The surface that the binder covers is a compact patch of a phage tail protein from a Caulobacteraceae bacterium. It combines an exposed strand edge with neighboring loops, and it offers acidic side chains, small nonpolar ones and open backbone. The binder is an antibody Fv, and its heavy-chain and light-chain loops (the CDRs) share the patch. All structures here are modelled, and changes in binding are judged from a structure predictor's confidence in the interface, with no laboratory measurement.

Target: MNLASKILAIKLKEETMSVPEWDAIIGIREMNVEQRLRFAEDAKKWPAVAMVRLLITCAFDPETGKPLFEQAHHDSLLQQPGAVVDRIVTEICRISGLGTAESEAAEKN

Starting binder: VH: QVQLQESGPGLVKPSQTLSLTCTVSAYSSSRLIYYNWIRQHPGKGLEWIGYITNSGSIYYNPSLKSRVTISRDTSKNQFSLKLSSVTAADTAVYYCARFTHTGKESSWGQGTTLTVSS VL: DIQMTQSPSSLSASVGDRVTITCRASQNIMKYVAWYQQKPGKVPKPLIYSAKNLQSGVPSRFSGSGSGTDFTLTISSLQPEDVATYFCHQMVDHSITFGAGTKLELK

The predicted pose of the binder on its target:
Amino acid sequence: MNLASKILAIKLKEETMSVPEWDAIIGIREMNVEQRLRFAEDAKKWPAVAMVRLLITCAFDPETGKPLFEQAHHDSLLQQPGAVVDRIVTEICRISGLGTAESEAAEKN
Amino acid sequence: QVQLQESGPGLVKPSQTLSLTCTVSAYSSSRLIYYNWIRQHPGKGLEWIGYITNSGSIYYNPSLKSRVTISRDTSKNQFSLKLSSVTAADTAVYYCARFTHTGKESSWGQGTTLTVSS
Amino acid sequence: DIQMTQSPSSLSASVGDRVTITCRASQNIMKYVAWYQQKPGKVPKPLIYSAKNLQSGVPSRFSGSGSGTDFTLTISSLQPEDVATYFCHQMVDHSITFGAGTKLELK
Repeated sequence: MNLASKILAIKLKEETMSVPEWDAIIGIREMNVEQRLRFAEDAKKWPAVAMVRLLITCAFDPETGKPLFEQAHHDSLLQQPGAVVDRIVTEICRISGLGTAESEAAEKN
Repeated sequence: QVQLQESGPGLVKPSQTLSLTCTVSAYSSSRLIYYNWIRQHPGKGLEWIGYITNSGSIYYNPSLKSRVTISRDTSKNQFSLKLSSVTAADTAVYYCARFTHTGKESSWGQGTTLTVSS
Repeated sequence: DIQMTQSPSSLSASVGDRVTITCRASQNIMKYVAWYQQKPGKVPKPLIYSAKNLQSGVPSRFSGSGSGTDFTLTISSLQPEDVATYFCHQMVDHSITFGAGTKLELK
């Protein structure tokens, strides 16, 4: 197997985090390049939408490996406590190698 | 039903590095899976050494972290433990174990006895 | 690290007795406790996950309860084959910690 093939087979980081407010451990996944660009663009225009879209994209159910949330949950997620969503977004950004500035930009316009 | 089997030396001299390998019968999973090393000293309880997940995330017991390395070879369905600078205090039965985050469908190897002796 | 304090350390009971073993976590671990049975010279056998769910093949006389910090394993009617050491553990903080164990013996 050549070097390029080995590099492209590397998987995105996955971790768990506790969300006691939801009485659950959730999975979080590192953003790929496309998702990172989309998050940065959304965060400039629509910070709350950017945060919710990031949860839909990067949060997963550790029991199934599948997305924890779906697009249909978008409006309901906008009604969740902002501090909880902010903490999850911060962790997704951290494992994605993003600085605090990117996650704060998503929080604020 | 996932099977795990430890392999490695039964006897190691002080100051050497212990190297153990766990072979897993079915490695692939869409669930987040934790592949653990756990040891049990004679007559004592269980001590977690560390884990590596099926996505490659690694965590170690803070009390052992300076001496422990866990790695994997997914092409061989294996994960491995290296414990450096062993002493008699490292004599124990060493288990590999596969958990999900809730502990559902937990699987343990049969264990392998390590003795550290001059 | 989250500490798991298990009690009692040992217990003697008669066949047919109701047996209760407890674990207390030093901080909120929600439902994420598991229970194991270990007989001398054997590997730990999973019993309970997520505080109250039986693993496949575990007899219904075993049950688990609790949430937050206080958790209980109950054997409703002790059988001779239940003589073992019982452990709890948690996986919430990326560190796995086990209780010290409860050695269960027949009177």

Residues are numbered sequentially along each chain, not by an antibody scheme. On the target, the patch includes K11 to T16, D23 to I25, F60 to G65, and R94. In the starting model, the heavy chain lies over E14 and the F60 to T64 loop, while the light chain covers D23 to I25 and T16.

Trial 1: what happens to the starting design with heavy-chain L to P at position 32 and light-chain Y to L at position 32? Heavy-chain L32, in CDR-H1, rests against target F60 and P62 and shares a backbone H-bond with P62. Light-chain Y32, in CDR-L1, lies against A24 and I25 and H-bonds to the backbone of I25.

Prediction: computed binding goes down sharply, so the starting design remains the running best. Heavy-chain P32 now meets T16 and F60, and light-chain L32 keeps only I25. Leucine has no hydroxyl to replace the tyrosine's H-bond, which probably contributes.

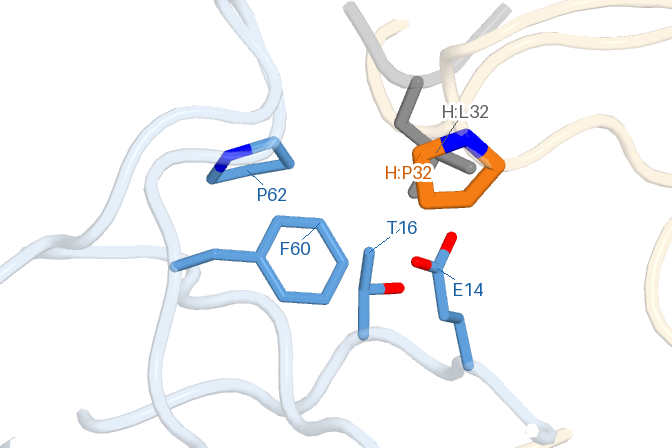
Heavy-chain L to P at position 32, with the old side chain gray, the new one orange and target residues E14, T16, F60 and P62 blue. The close-ups each come from a single predicted structure, whose polar contacts are dashed; some don't hold up in repeat predictions, and the text doesn't count them.

Trial 2: what do heavy-chain R to L at position 31, Y to F at position 34 and T to I at position 102 do together? R31 (CDR-H1) touches target E63 and T64. Y34 (CDR-H1) only grazes T16, and T102 (CDR-H3) only grazes E63.

Prediction: the trio is predicted to improve binding, and it becomes the running best. L31 keeps T64 but leaves E63, F34 still grazes T16, and I102 now sits firmly against E63. Heavy-chain L32 moves from F60 to E14 and E15, and S57 gains an H-bond to E15. The fuller contact from I102 may help, but no substitution is tested alone.

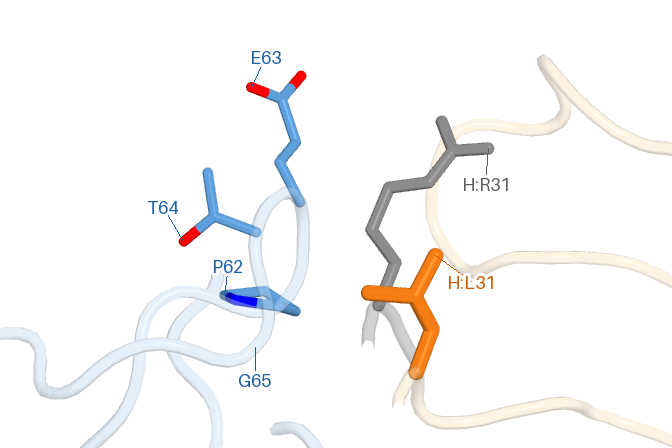
Heavy-chain R to L at position 31, with target residues P62, E63, T64 and G65.

Trial 3: can larger side chains serve at heavy-chain S to W at position 55, heavy-chain S to R at position 57 and light-chain V to Y at position 92? Both serines are in CDR-H2 and H-bond to the backbone of target E14; S55 also touches K13 and E14, and S57 also bonds to E15. Light-chain V92, in CDR-L3, covers I25.

Prediction: this variant scores far below the running best, which stands. The model doesn't place the new side chains reliably, so their contacts can't be read. A likely reason is that bulky groups don't fit where small hydroxyl-bearing ones did.

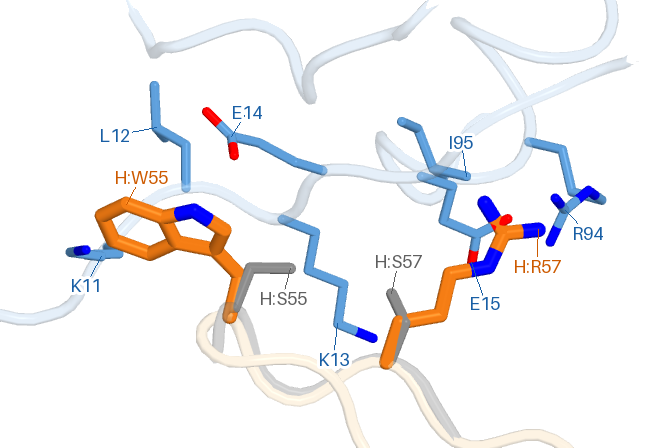
Heavy-chain S to W at position 55 and S to R at position 57, laid onto the earlier design's pose, with target residues K11, L12, K13, E14, E15, R94 and I95.

Trial 4: how does the running best respond to heavy-chain S to N at position 55, Y to S at position 59 and I to F at position 102? S55 touches target K13 and E14 and bonds to E14's backbone. Y59, also in CDR-H2, lies against E15 and H-bonds to E15 and R94. I102 rests on E63.

Prediction: the three together are predicted to be very harmful, and none is kept. N55 retains the H-bond to E14's backbone, and F102 even adds I25 and P62 to its contact with E63. S59, however, has no lasting contact with the target, probably because serine is too small to replace tyrosine's reach.

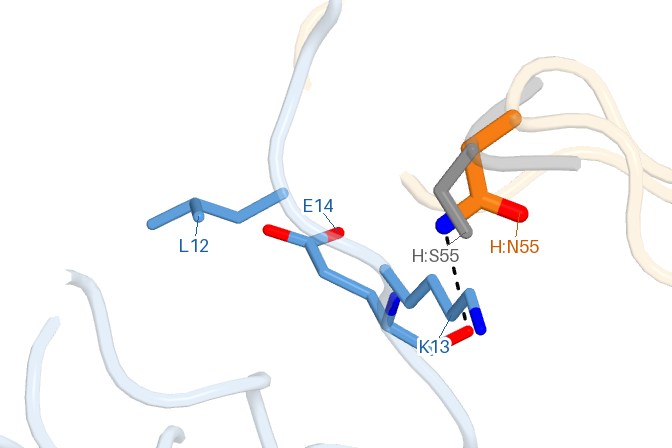
Heavy-chain S to N at position 55, with target residues L12, K13 and E14.

Trial 5: what follows from heavy-chain F to I at position 34 and S to L at position 57? F34 only brushes target T16, while S57 H-bonds to E15 and to the backbone of E14.

Prediction: the pair is predicted to impair binding, plainly though less severely than the losses so far, and the running best is unchanged. I34 makes no lasting contact. L57 lies against K13 and E15 but has lost both H-bonds, as expected of a side chain with no polar group, and this is a plausible part of the cost.

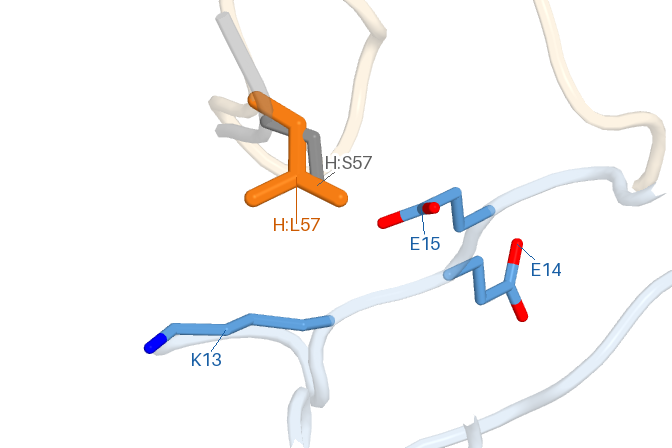
Heavy-chain S to L at position 57, with target residues K13, E14 and E15.

Trial 6: what if heavy-chain S to A at position 55, heavy-chain I to L at position 102 and light-chain Y to W at position 32 come together? S55 holds target E14 by its backbone, I102 covers E63, and light-chain Y32 touches A24 and I25 with an H-bond to I25's backbone.

Prediction: the set is predicted to destabilize the complex strongly, so it is dropped. A55 still touches K11, K13 and E14, and L102 stays on E63, but W32 reaches only I25. The H-bonds from both S55 and Y32 are gone; alanine's lack of a hydroxyl explains the first, and their joint loss may explain the drop.

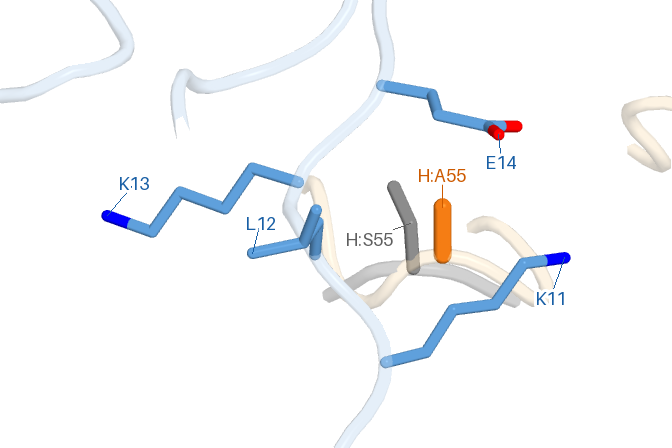
Heavy-chain S to A at position 55, with target residues K11, L12, K13 and E14.

Trial 7: does the interface tolerate heavy-chain T to V at position 53, light-chain Y to F at position 32 and light-chain V to L at position 92? T53, in CDR-H2, just reaches target E14. Light-chain Y32 contacts A24 and I25 and bonds to I25's backbone, and V92 covers I25.

Prediction: computed binding goes down by a large margin, and the running best holds. The model gives no dependable placement for the new residues. Phenylalanine keeps the ring but lacks the hydroxyl, so a lost H-bond is a reasonable suspect.

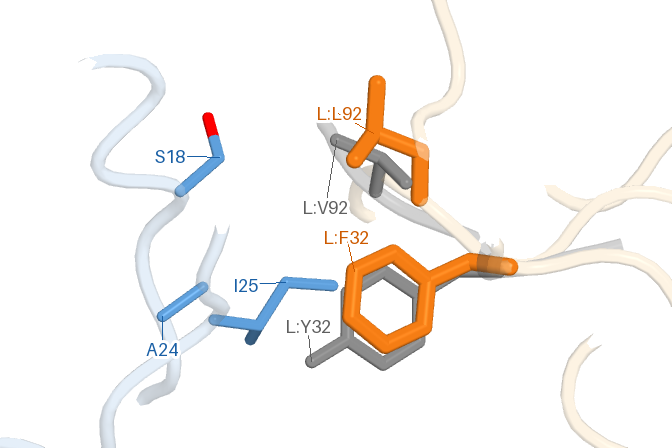
Light-chain Y to F at position 32 and V to L at position 92, with target residues S18, A24 and I25.

Trial 8: what is the effect of heavy-chain S to K at position 29 and F to D at position 34? S29, in CDR-H1, H-bonds through its own backbone to target K11, and F34 makes marginal contact with T16.

Prediction: the pair scores far below the running best and isn't adopted. The binder shifts on the target: K29 is left with a slight contact to K11, D34 has no stable one, and L32 swings from E14 and E15 back to F60 and P62. Replacing a nonpolar ring with a charge at position 34 may be part of the trouble.

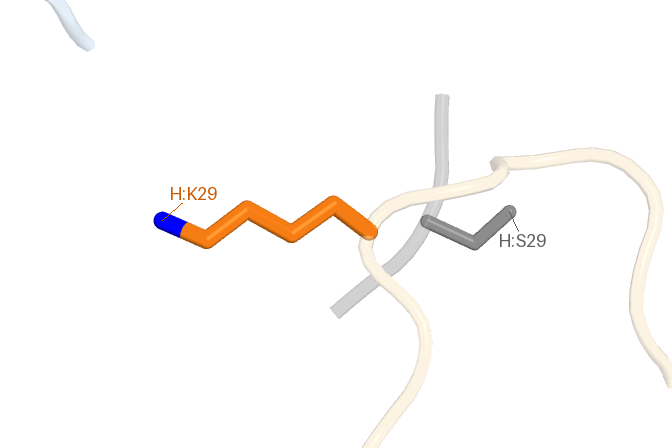
Heavy-chain S to K at position 29, with the old binder laid onto the new pose and no target residue close enough to be drawn.

Trial 9: how do heavy-chain S to D at position 29, L to Y at position 31 and T to R at position 53 fare? S29's backbone bonds to target K11, L31 rests on T64, and T53 makes slight contact with E14.

Prediction: together they are predicted to be severely harmful, and the running best carries on. The new positions aren't modelled with confidence, so no contacts explain the result. R53 could in principle attract the acidic E14, but opposite charge alone evidently doesn't rescue this set.

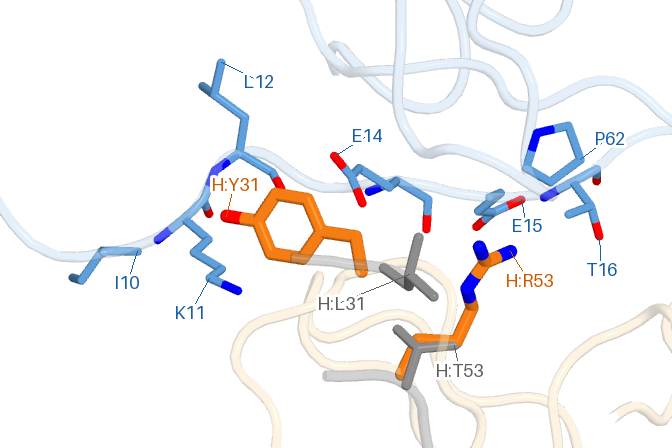
Heavy-chain L to Y at position 31 and T to R at position 53, laid onto the earlier design's pose, with target residues I10, K11, L12, E14, E15, T16 and P62.

Trial 10: what changes with light-chain N to Y at position 28, M to K at position 30 and V to M at position 92? N28, in CDR-L1, hardly meets target P20. M30, in the same loop, covers D23 and A24, and V92 covers I25.

Prediction: the trio is predicted to impair binding greatly, and it is set aside. Y28 gains an H-bond to D23, K30 gains one to D23's backbone, and M92 stays on I25. Yet K30 no longer covers A24, and a charged lysine is probably a poor substitute for methionine beside that nonpolar residue.

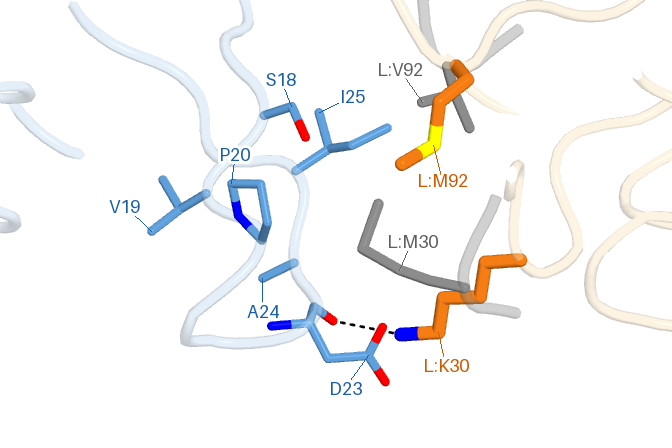
Light-chain M to K at position 30 and V to M at position 92, with target residues S18, V19, P20, D23, A24 and I25.

Trial 11: what do heavy-chain L to K at position 32, heavy-chain T to R at position 53 and light-chain H to L at position 94 bring? L32 lies against target E14 and E15, T53 grazes E14, and H94, in CDR-L3, touches E15.

Prediction: computed binding goes down steeply, leaving the running best in place. No trustworthy placement emerges for the new side chains. Two positive charges near two glutamates look attractive on paper, but losing leucine's nonpolar bulk may cost more.

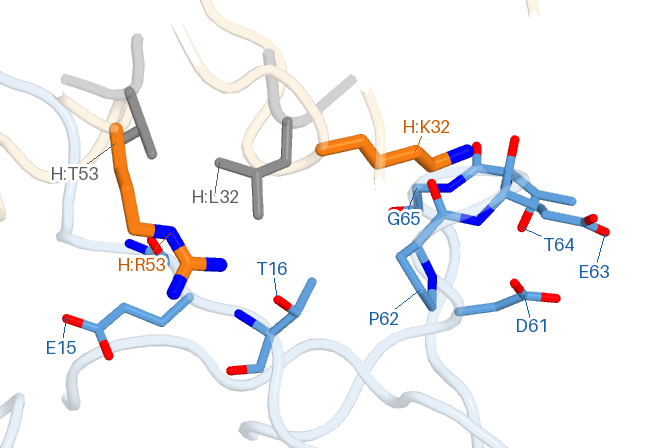
Heavy-chain L to K at position 32 and T to R at position 53, laid onto the earlier design's pose, with target residues E14, E15, T16, D61, P62, E63, T64 and G65.

Trial 12: what becomes of the light-chain contacts with M to V at position 30 and Y to F at position 32? M30 covers target D23 and A24; Y32 touches A24 and I25 and H-bonds to I25's backbone.

Prediction: this pair is predicted to destabilize the complex badly, and neither change is kept. The new side chains have no reliable modelled position. Valine is shorter than methionine and phenylalanine lacks the hydroxyl, so either loss, or both, could matter.

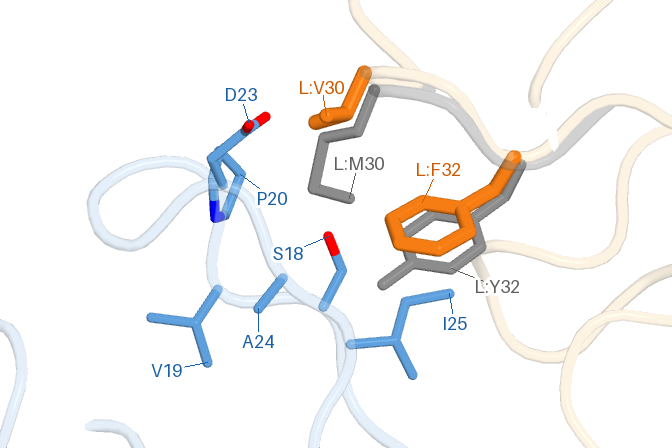
Light-chain M to V at position 30 and Y to F at position 32, laid onto the earlier design's pose, with target residues S18, V19, P20, D23, A24 and I25.

Trial 13: how does the complex take heavy-chain F to N at position 34 and H to Q at position 101? F34 brushes target T16, and H101, in CDR-H3, rests on I25 and P62.

Prediction: the result ranks far below the running best, which stays. The binder shifts again; N34 has no lasting contact, and Q101 trades I25 and P62 for T16, which it also H-bonds. Both substitutions remove an aromatic ring, a likely weakness.

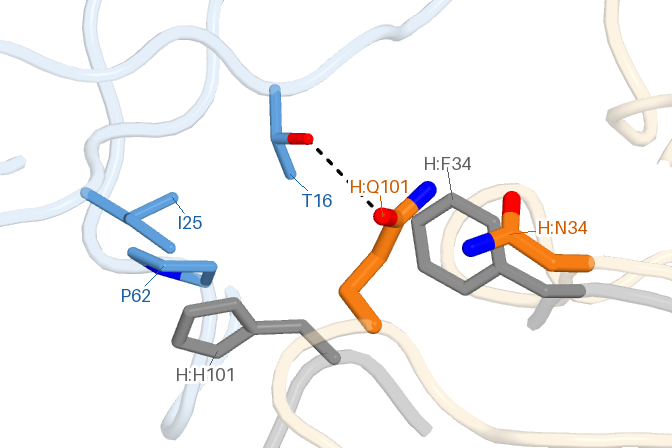
Heavy-chain H to Q at position 101 and F to N at position 34, with target residues T16, I25 and P62.

Trial 14: what is the outcome of heavy-chain I to P at position 102 with light-chain V to I at position 92? I102 lies on target E63, and V92 lies on I25.

Prediction: the pair is predicted to be helpful, and it becomes the running best. P102 keeps E63 and I92 keeps I25, while heavy-chain S57 loses its H-bond to E14's backbone and Y59 loses the one to R94. The contacts therefore don't explain the gain, nor show which substitution matters.

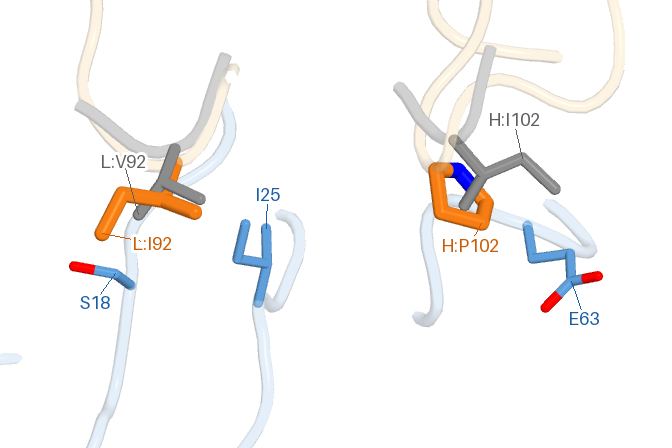
Light-chain V to I at position 92 and heavy-chain I to P at position 102, with target residues S18, I25 and E63.

Trial 15: what do heavy-chain Y to D at position 59 and light-chain H to L at position 94 do to the running best? Y59 touches and H-bonds to target E15, and H94 has light contact with E15 and T16.

Prediction: computed binding goes down heavily, and the running best survives. D59 has no stable contact, and L94 keeps only a faint one with T16. Aspartate lacks tyrosine's ring and shares E15's negative charge, which likely disfavors it there.

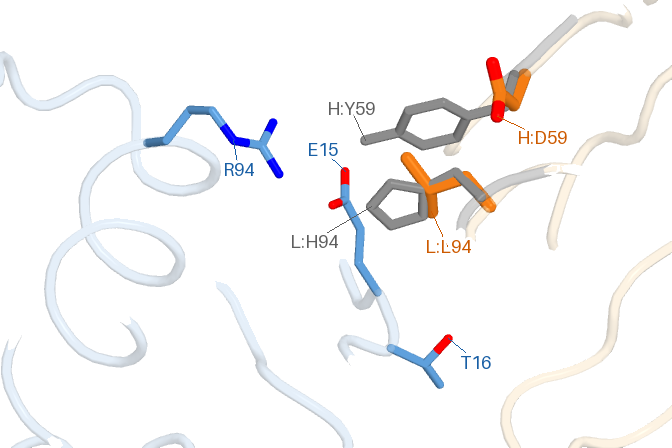
Heavy-chain Y to D at position 59 and light-chain H to L at position 94, with target residues E15, T16 and R94.

Trial 16: what results from heavy-chain S to A at position 29, heavy-chain L to Y at position 32 and light-chain Y to L at position 32? S29 is barely in reach of target K11, heavy-chain L32 covers E14 and E15, and light-chain Y32 meets A24 and I25 with its H-bond to I25's backbone.

Prediction: the three are predicted to be strongly harmful, and the running best is untouched. None of the new residues is placed with confidence. The missing light-chain hydroxyl is again a plausible factor, though not an isolated one.

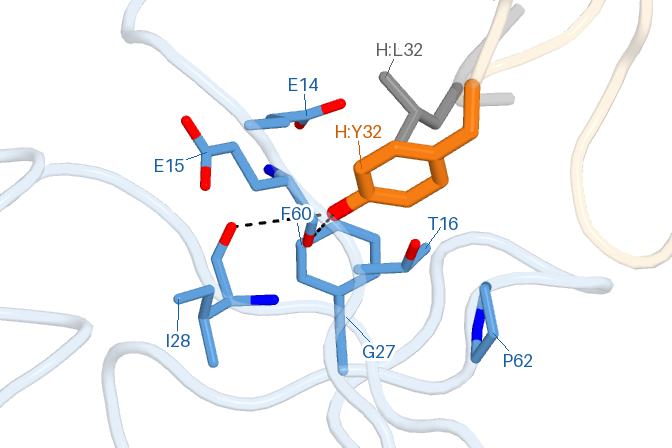
Heavy-chain L to Y at position 32, with target residues E14, E15, T16, G27, I28, F60 and P62.

Which design ends as the overall best? Prediction: it is the one from trial 14, which scores far above the start. It carries heavy-chain L31, F34 and P102 and light-chain I92.

Final binder: VH: QVQLQESGPGLVKPSQTLSLTCTVSAYSSSLLIFYNWIRQHPGKGLEWIGYITNSGSIYYNPSLKSRVTISRDTSKNQFSLKLSSVTAADTAVYYCARFTHPGKESSWGQGTTLTVSS VL: DIQMTQSPSSLSASVGDRVTITCRASQNIMKYVAWYQQKPGKVPKPLIYSAKNLQSGVPSRFSGSGSGTDFTLTISSLQPEDVATYFCHQMIDHSITFGAGTKLELK

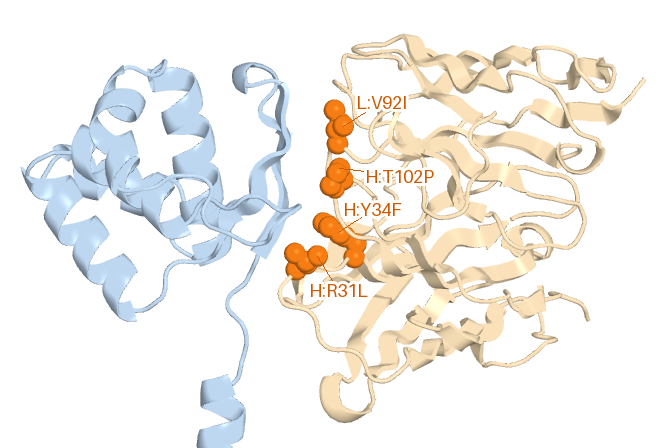
The whole final complex, with the target pale blue, the binder pale orange and the side chains that differ from the start as orange spheres.

What does this target want from a binder? Prediction: the models favor small hydroxyl-bearing residues at heavy-chain 55 and 57, facing E14 and E15, and a tyrosine at heavy-chain 59 beside E15. They favor leucine at heavy-chain 32; proline, lysine and tyrosine there all appear in variants that fall far behind. Light-chain Y32 seems to need both its ring and its hydroxyl, since leucine, tryptophan and phenylalanine each accompany large losses. Light-chain M30 suits D23 and A24 better than lysine or valine appears to, and a ring at heavy-chain 101 seems to suit I25.

Some positions are more permissive. Light-chain 92 accepts valine or isoleucine over I25, while tyrosine, leucine and methionine occur only in losing sets. Heavy-chain 102 accepts isoleucine or proline against E63, and heavy-chain 31 accepts leucine near T64.

The predictions advise against bulk at the CDR-H2 serines, against giving up light-chain Y32's H-bond, and against trusting positive charge to win over the glutamates. Every trial combines substitutions, so each lesson is a lean, not a proof, and testing these changes singly would sharpen it.